# A minibinder against Tremellomycetes profilin

The target is profilin from Tremellomycetes.

Target sequence: MSWQAYVDDQLLATGKVTKAAIIGKQGGIWAASSGYNLAQKEQDFVTKTAFKDPGAAQGNGITLAGFKFMTIKAEPDEVIGRKGERGVFLVPTTQAILIAEYDAPIQAADANIVVTKLADYLKGVGY

Starting binder: QKYEKFSKKEIENILKKQVNFYVKEGKISEKDKKGFVNLISKLSEKDLQKLFDKMTDLVDDDDEKYKKKMEKFIKFYAKEFEEYVEEREKEQ

In silico complex, binder last:
Amino acid sequence: MSWQAYVDDQLLATGKVTKAAIIGKQGGIWAASSGYNLAQKEQDFVTKTAFKDPGAAQGNGITLAGFKFMTIKAEPDEVIGRKGERGVFLVPTTQAILIAEYDAPIQAADANIVVTKLADYLKGVGY
Amino acid sequence: QKYEKFSKKEIENILKKQVNFYVKEGKISEKDKKGFVNLISKLSEKDLQKLFDKMTDLVDDDDEKYKKKMEKFIKFYAKEFEEYVEEREKEQ
Repeated sequence: MSWQAYVDDQLLATGKVTKAAIIGKQGGIWAASSGYNLAQKEQDFVTKTAFKDPGAAQGNGITLAGFKFMTIKAEPDEVIGRKGERGVFLVPTTQAILIAEYDAPIQAADANIVVTKLADYLKGVGY
Repeated sequence: QKYEKFSKKEIENILKKQVNFYVKEGKISEKDKKGFVNLISKLSEKDLQKLFDKMTDLVDDDDEKYKKKMEKFIKFYAKEFEEYVEEREKEQ
């Protein structure tokens, strides 16, 4: 299964994720949903800052494709952002970080289950 | 238990962390922090959820505008608590 197929079939097609990407921890976008254009500084924030400097993540928020979220959780296993009813999960695997957004009427819990299931699968196969 | 709906204690902790960032930046006084924290501790879970949702809506693409909006929001609700306490004291 290609990296794009994980985004398209395991995340977007569920109807529980509105925008998604898979970024390598050492850099590079492995896959992204159509129109989800992550700027280099946004990619660097995800790979270099969000999990390693939670104070900076908390204070500055999370910007993805030009859209900003308030950081509501910043832990080694998960970073969460919110703006109103729109939210984002950053979930690391062994080699990558999954980015999954949701928006009303999608519930945060449903989006989290979907992205966490994919992250667990990828860890299980070495990624 | 659901990520969209946090418990009251969880929301209080999230909001305290946000206020502490602005205190550390010199934008919010310790008095305003105390007022805001006291307010959120007195709110019902339903009202605290509404306040939390309003705070997440303040996010702005411009970092300085975002921080300014958050500062104003915290100060407003710190003042709202003072008015609430004064009103209750008049009734006693």

All structures and binding effects here are computed predictions, not laboratory measurements.

## The binder's N-terminal loop and helices 1 and 3

The first mutant is p.Glu4Ile + p.Gln18Arg + p.Thr56Leu. Binder Glu4 hydrogen-bonds to the backbone of target Ala108. Gln18 bonds to the backbones of target Gln58 and Thr71 and rests on Met70, while Thr56 lies against target Met70, Arg82 and Lys83 and bonds to the Gly84 backbone. The mutant ranks far worse than the starting design, which remains the incumbent. It cannot be placed reliably on the target. Lost polar anchoring may be responsible, but no single substitution can be blamed.

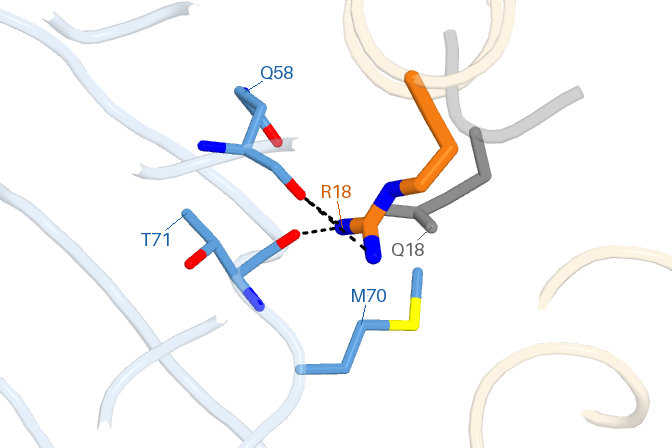
The p.Gln18Arg site with target Gln58, Met70 and Thr71; old side chains are gray, new ones orange and target residues blue. In every panel, a dashed line is a polar contact in that particular model; the discussion ignores those that don't recur across predictions.

In helix 3, p.Asp57Glu lengthens a residue that hydrogen-bonds to target Lys83 and Gly84. Predicted binding is improved, and this becomes the incumbent. Glu57 rests against Gly84 without those bonds. The extra methylene may fit this loop more comfortably while preserving the charge.

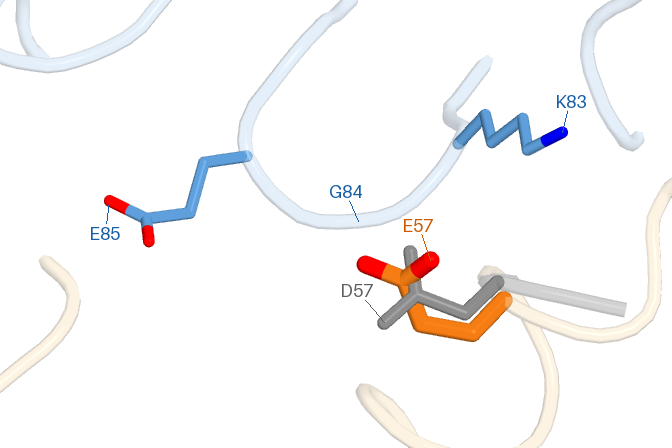
The p.Asp57Glu site with target Lys83, Gly84 and Glu85.

Next, p.Gln18Lys replaces the helix 1 amide that bonds to target Gln58 and the Thr71 backbone and contacts Met70. It is inferior by the score and is dropped. Lys18 reaches the same partners, so the contacts offer little explanation. A positive charge may be costly to shield from water here, which would also fit the earlier arginine mutant.

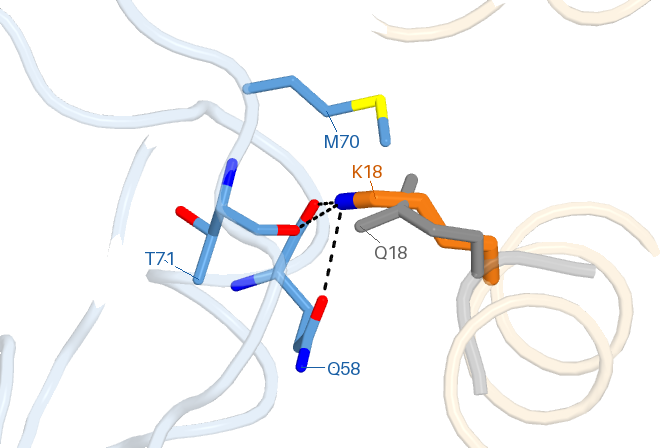
The p.Gln18Lys site with target Gln58, Met70 and Thr71.

With p.Glu4Ile alone, the substitution falls on a loop residue that has no lasting target contact in the incumbent. Predicted binding is essentially unchanged, and the incumbent stays. Ile4 only grazes target Phe89, Ala109 and Asn112. This suggests that the first mutant suffered mainly from the changes at 18, 56 or both.

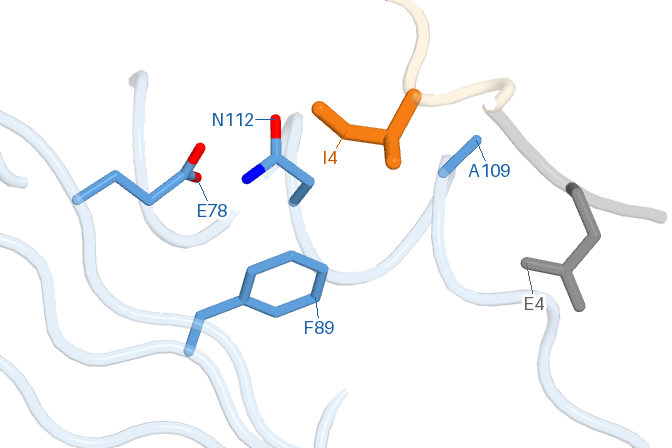
The p.Glu4Ile site with target Glu78, Phe89, Ala109 and Asn112, the old binder overlaid on the new pose.

## The target surface around Ile72 and Gly59

The substitution p.Thr56Phe puts a ring in place of the side chain that meets target Arg82 and Lys83 and bonds to the Gly84 backbone. The mutant ranks worse. Phe56 lies on target Met70, Ile72 and Arg82, but the hydrogen bond is gone and binder Phe52 shifts from Ile72 to Met70. The ring probably crowds its neighbor, and it has no hydroxyl to offer the loop.

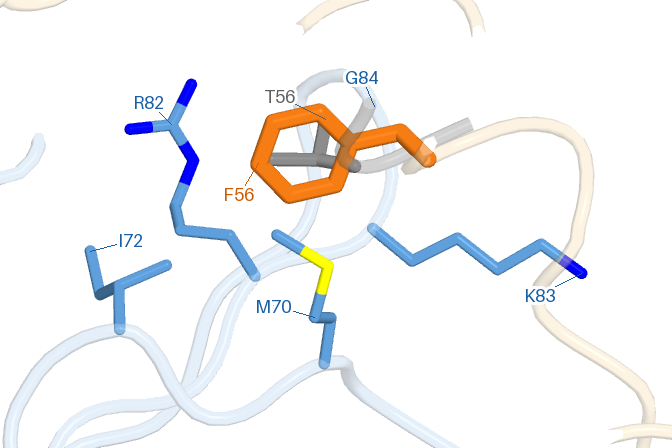
The p.Thr56Phe site with target Met70, Ile72, Arg82, Lys83 and Gly84.

One helical turn away, p.Phe52Asn replaces the ring covering target Ile72. Predicted binding is reduced. Asn52 merely brushes target Met70, and although binder Thr56 gains contact with that methionine, a small polar amide is probably a poor partner for the hydrophobic patch.

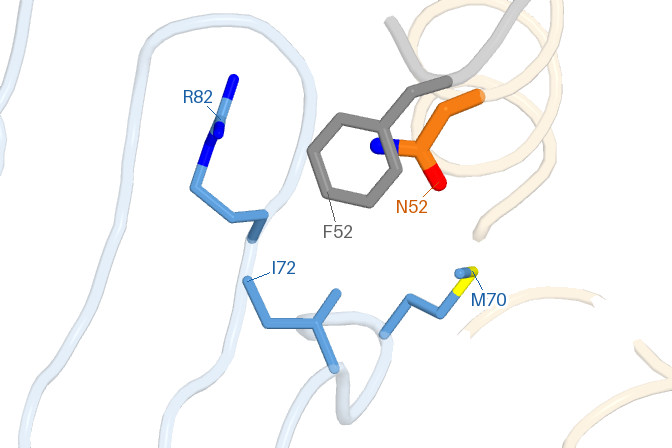
The p.Phe52Asn site with target Met70, Ile72 and Arg82.

In helix 1, p.Phe21Val changes a ring that sits on target Gly59. This mutant is superior by the score and takes over as incumbent. Val21 lightly touches target Gly55, Gln58 and Gly59. Binder Tyr22 gains a hydrogen bond to the Gly59 backbone, and Tyr66 and Lys67 reach target Asn60, though Gln18 loses its bond to Thr71. Less bulk seems to let the neighbors settle onto the target helix.

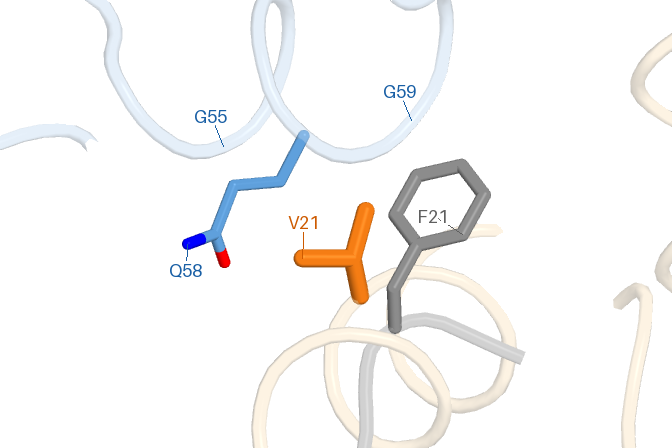
The p.Phe21Val site with target Gly55, Gln58 and Gly59.

## Binder helices 3 and 4 beside target Lys68 and Met70

The mutant p.Met55Ala shortens a helix 3 residue that is only in light contact with target Met70. It ranks far worse. Ala55 still grazes that residue, but binder Tyr66, Lys67 and Met70 lose their packing against target Lys68, Asn60 and Met70, respectively. Met55 may support the binder's own structure, holding other contact residues in position.

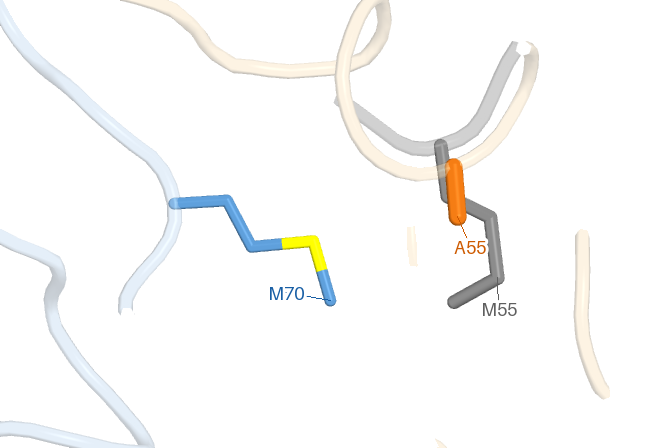
The p.Met55Ala site with target Met70.

In p.Tyr22Gly + p.Thr56Gln + p.Lys67His, the original binder residues all make hydrogen bonds: Tyr22 to the target Gly59 backbone, Thr56 to the Gly84 backbone and Lys67 to Asn60. Predicted binding is reduced, so the incumbent holds. Gly22 makes no lasting contact, and Gln56 leaves the loop for target Met70, while His67 bonds to both Gly59 and Asn60. The lost loop bond or a helix loosened by glycine could matter, but the effects cannot be separated.

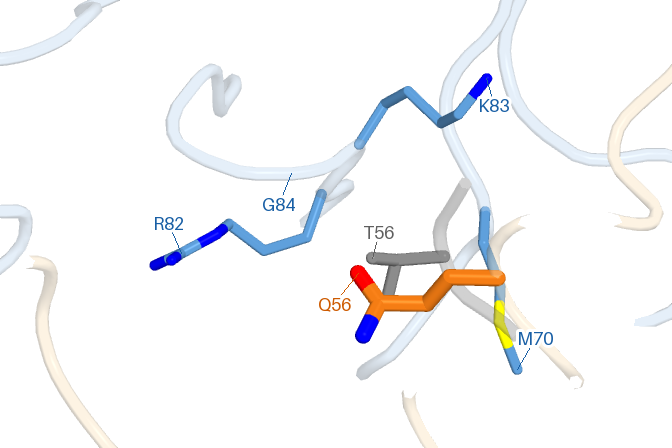
The p.Thr56Gln site with target Met70, Arg82, Lys83 and Gly84.

Near the start of helix 4, p.Asp63Pro replaces the salt-bridge partner of target Lys68. The result is inferior by the score. Pro63 does not engage the target, and binder Tyr66 also loses Lys68. A new backbone bond from binder Asp60 to that lysine apparently cannot make up for the charge pair and the lost bonds of Tyr22 and Lys67.

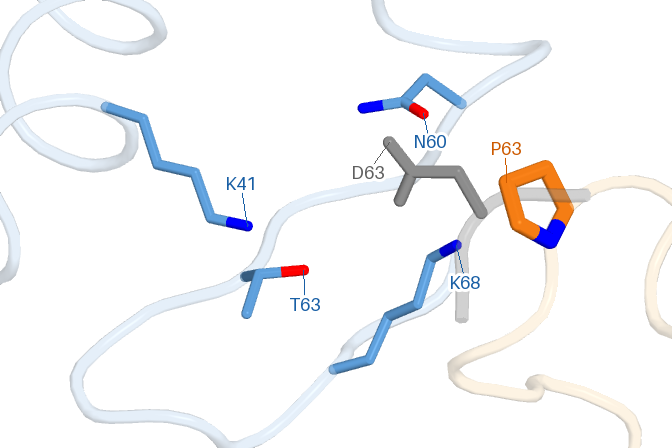
The p.Asp63Pro site with target Lys41, Asn60, Thr63 and Lys68.

The combination p.Val37Leu + p.Met55Ala + p.Asp60Ser changes binder Val37, which makes no stable target contact, and Met55 and Asp60, which skim target Met70 and Lys68, respectively. It ranks far worse. The new residues touch much the same places and binder Tyr3 gains packing, but the contact between binder Met70 and target Met70 disappears again. Since p.Met55Ala alone causes a large drop, it is the likeliest cause.

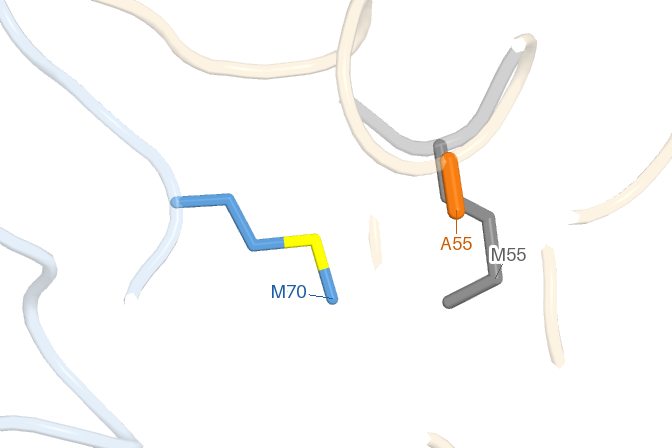
The p.Met55Ala site in the combined mutant, with target Met70.

Earlier in helix 3, p.Leu48Ala trims a residue with no persistent target contact. Predicted binding is improved, giving a new incumbent. Ala48 does not engage the target either, but binder Tyr3 now lies on target Ile80 and Phe89 and bonds to Asn112. The effect is presumably indirect, perhaps a change in internal packing.

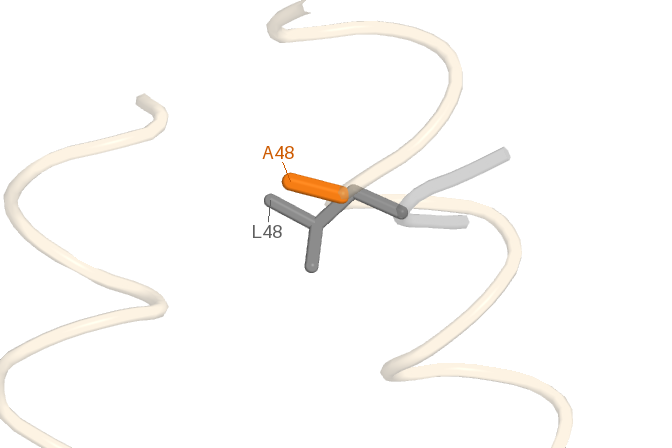
The p.Leu48Ala site, with no target residue near enough to draw.

On this background, p.Met55Ala again shortens the side chain that grazes target Met70. The mutant is far inferior by the score. Ala55 actually sits more firmly against Met70, while binder Tyr3 trades its new contacts for target Glu85, and Glu4 pairs with Arg82. A large loss despite closer local contact supports a structural role for Met55.

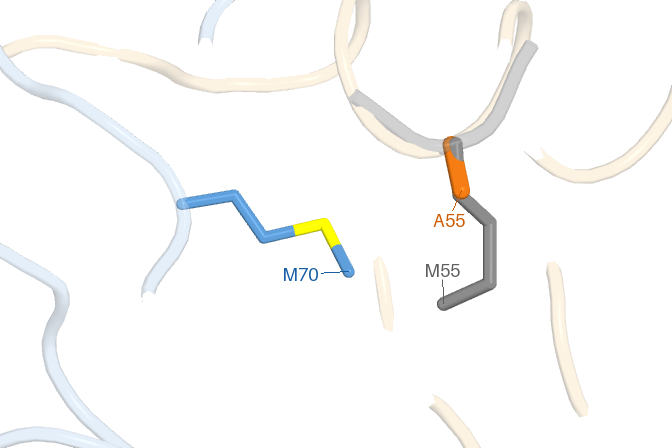
The p.Met55Ala site with target Met70.

In helix 4, p.Met70Lys alters the binder methionine that lies against the target's own Met70. Predicted binding is greatly reduced. Lys70 makes no lasting contact, and binder Val21 and Tyr22 lose their hold on target Gly55 and Gly59. A charge in this nonpolar setting probably disturbs how the helices sit together.

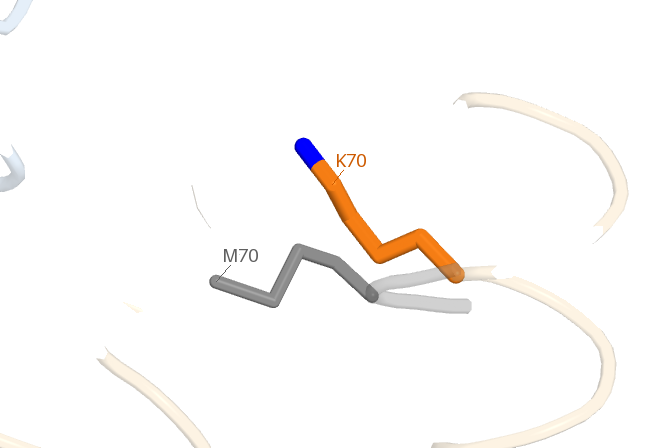
The p.Met70Lys site, with the old binder overlaid on the new pose and no target residue near enough to draw.

## The binder's N-terminus and helices 2 to 4

At the tip of the chain, p.Gln1Met changes a residue that just brushes target Ala109. The mutant ranks far worse. Met1 does not engage the target, and binder Tyr3 loses target Ile80, Phe89 and Asn112. The terminal loop may have shifted, though the contacts hardly explain so large a drop.

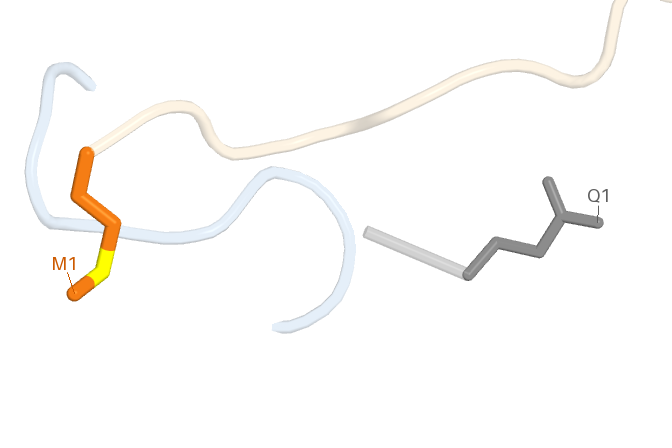
The p.Gln1Met site, with the old binder overlaid on the new pose and no target residue near enough to draw.

The mutant p.Ile40Leu + p.Lys50Ile + p.Leu58Val changes positions in helices 2 and 3 that have no stable contact with the target. It ranks better and becomes the incumbent. The new residues also stay clear of the target. Binder Tyr66 gains target Gly61, and Tyr3 moves from Ile80, Phe89 and Asn112 to Gly84 and Glu85. Internal repacking is a plausible reason, but no one substitution can be credited.

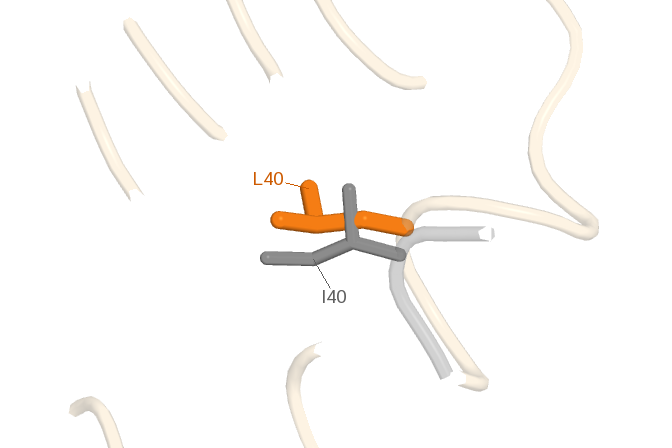
The p.Ile40Leu site, with no target residue near enough to draw.

Here p.Met70Lys is applied to an incumbent whose Met70 only lightly touches target Met70. Predicted binding is sharply reduced, and the incumbent stands. No dependable bound arrangement emerges. As with Met55, a light target contact may conceal a larger role within the binder.

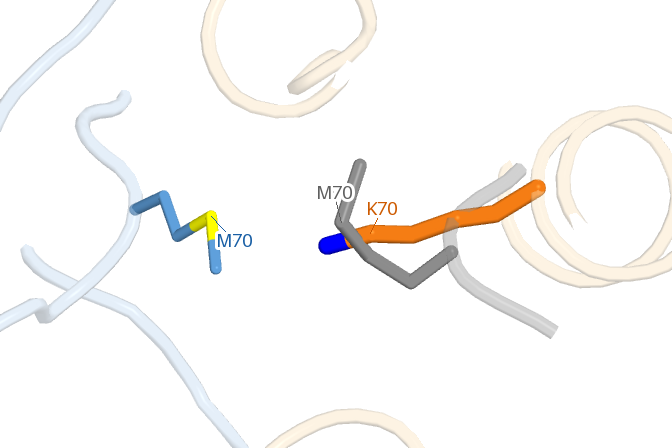
The p.Met70Lys site with target Met70.

## The whole interface

The best design carries p.Phe21Val + p.Ile40Leu + p.Leu48Ala + p.Lys50Ile + p.Asp57Glu + p.Leu58Val. It ranks far better than the start, and its interface is predicted with confidence.

Final binder: QKYEKFSKKEIENILKKQVNVYVKEGKISEKDKKGFVNLLSKLSEKDAQILFDKMTEVVDDDDEKYKKKMEKFIKFYAKEFEEYVEEREKEQ

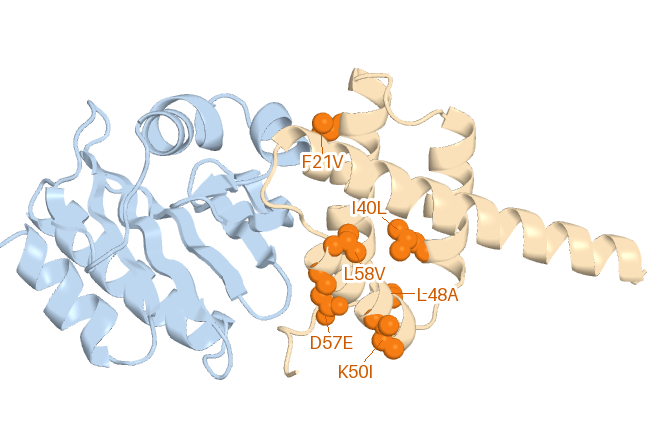
The final complex, with the target pale blue, the binder pale orange and side chains that differ from the start as orange spheres.

The predictions favor nonpolar cover over target Met70 and Ile72. Binder Phe6, Ile14 and Phe52 meet Ile72, while Met55, Val59 and Tyr66 meet Met70. Both binder methionines, 55 and 70, are worth keeping even where their target contacts look slight.

Around this patch, the models prefer compact or polar partners: a neutral amide at binder 18 for target Gln58, a threonine at 56 for the Gly84 backbone, and an acid at 63, which in the final design pairs with target Lys41 and Lys68. Valine is favored over phenylalanine at 21, alongside the bonds from binder Tyr22 to target Gly59 and from Lys67 to Asn60. Glutamate is favored over aspartate at 57. Changes away from the interface can also help, whereas the shifting contacts of Tyr3 are a poor guide to ranking.

The predictions argue against a positive charge at binder 18 or 70, larger side chains at 56, a small polar residue at 52, alanine at 55, proline at 63 and methionine at 1.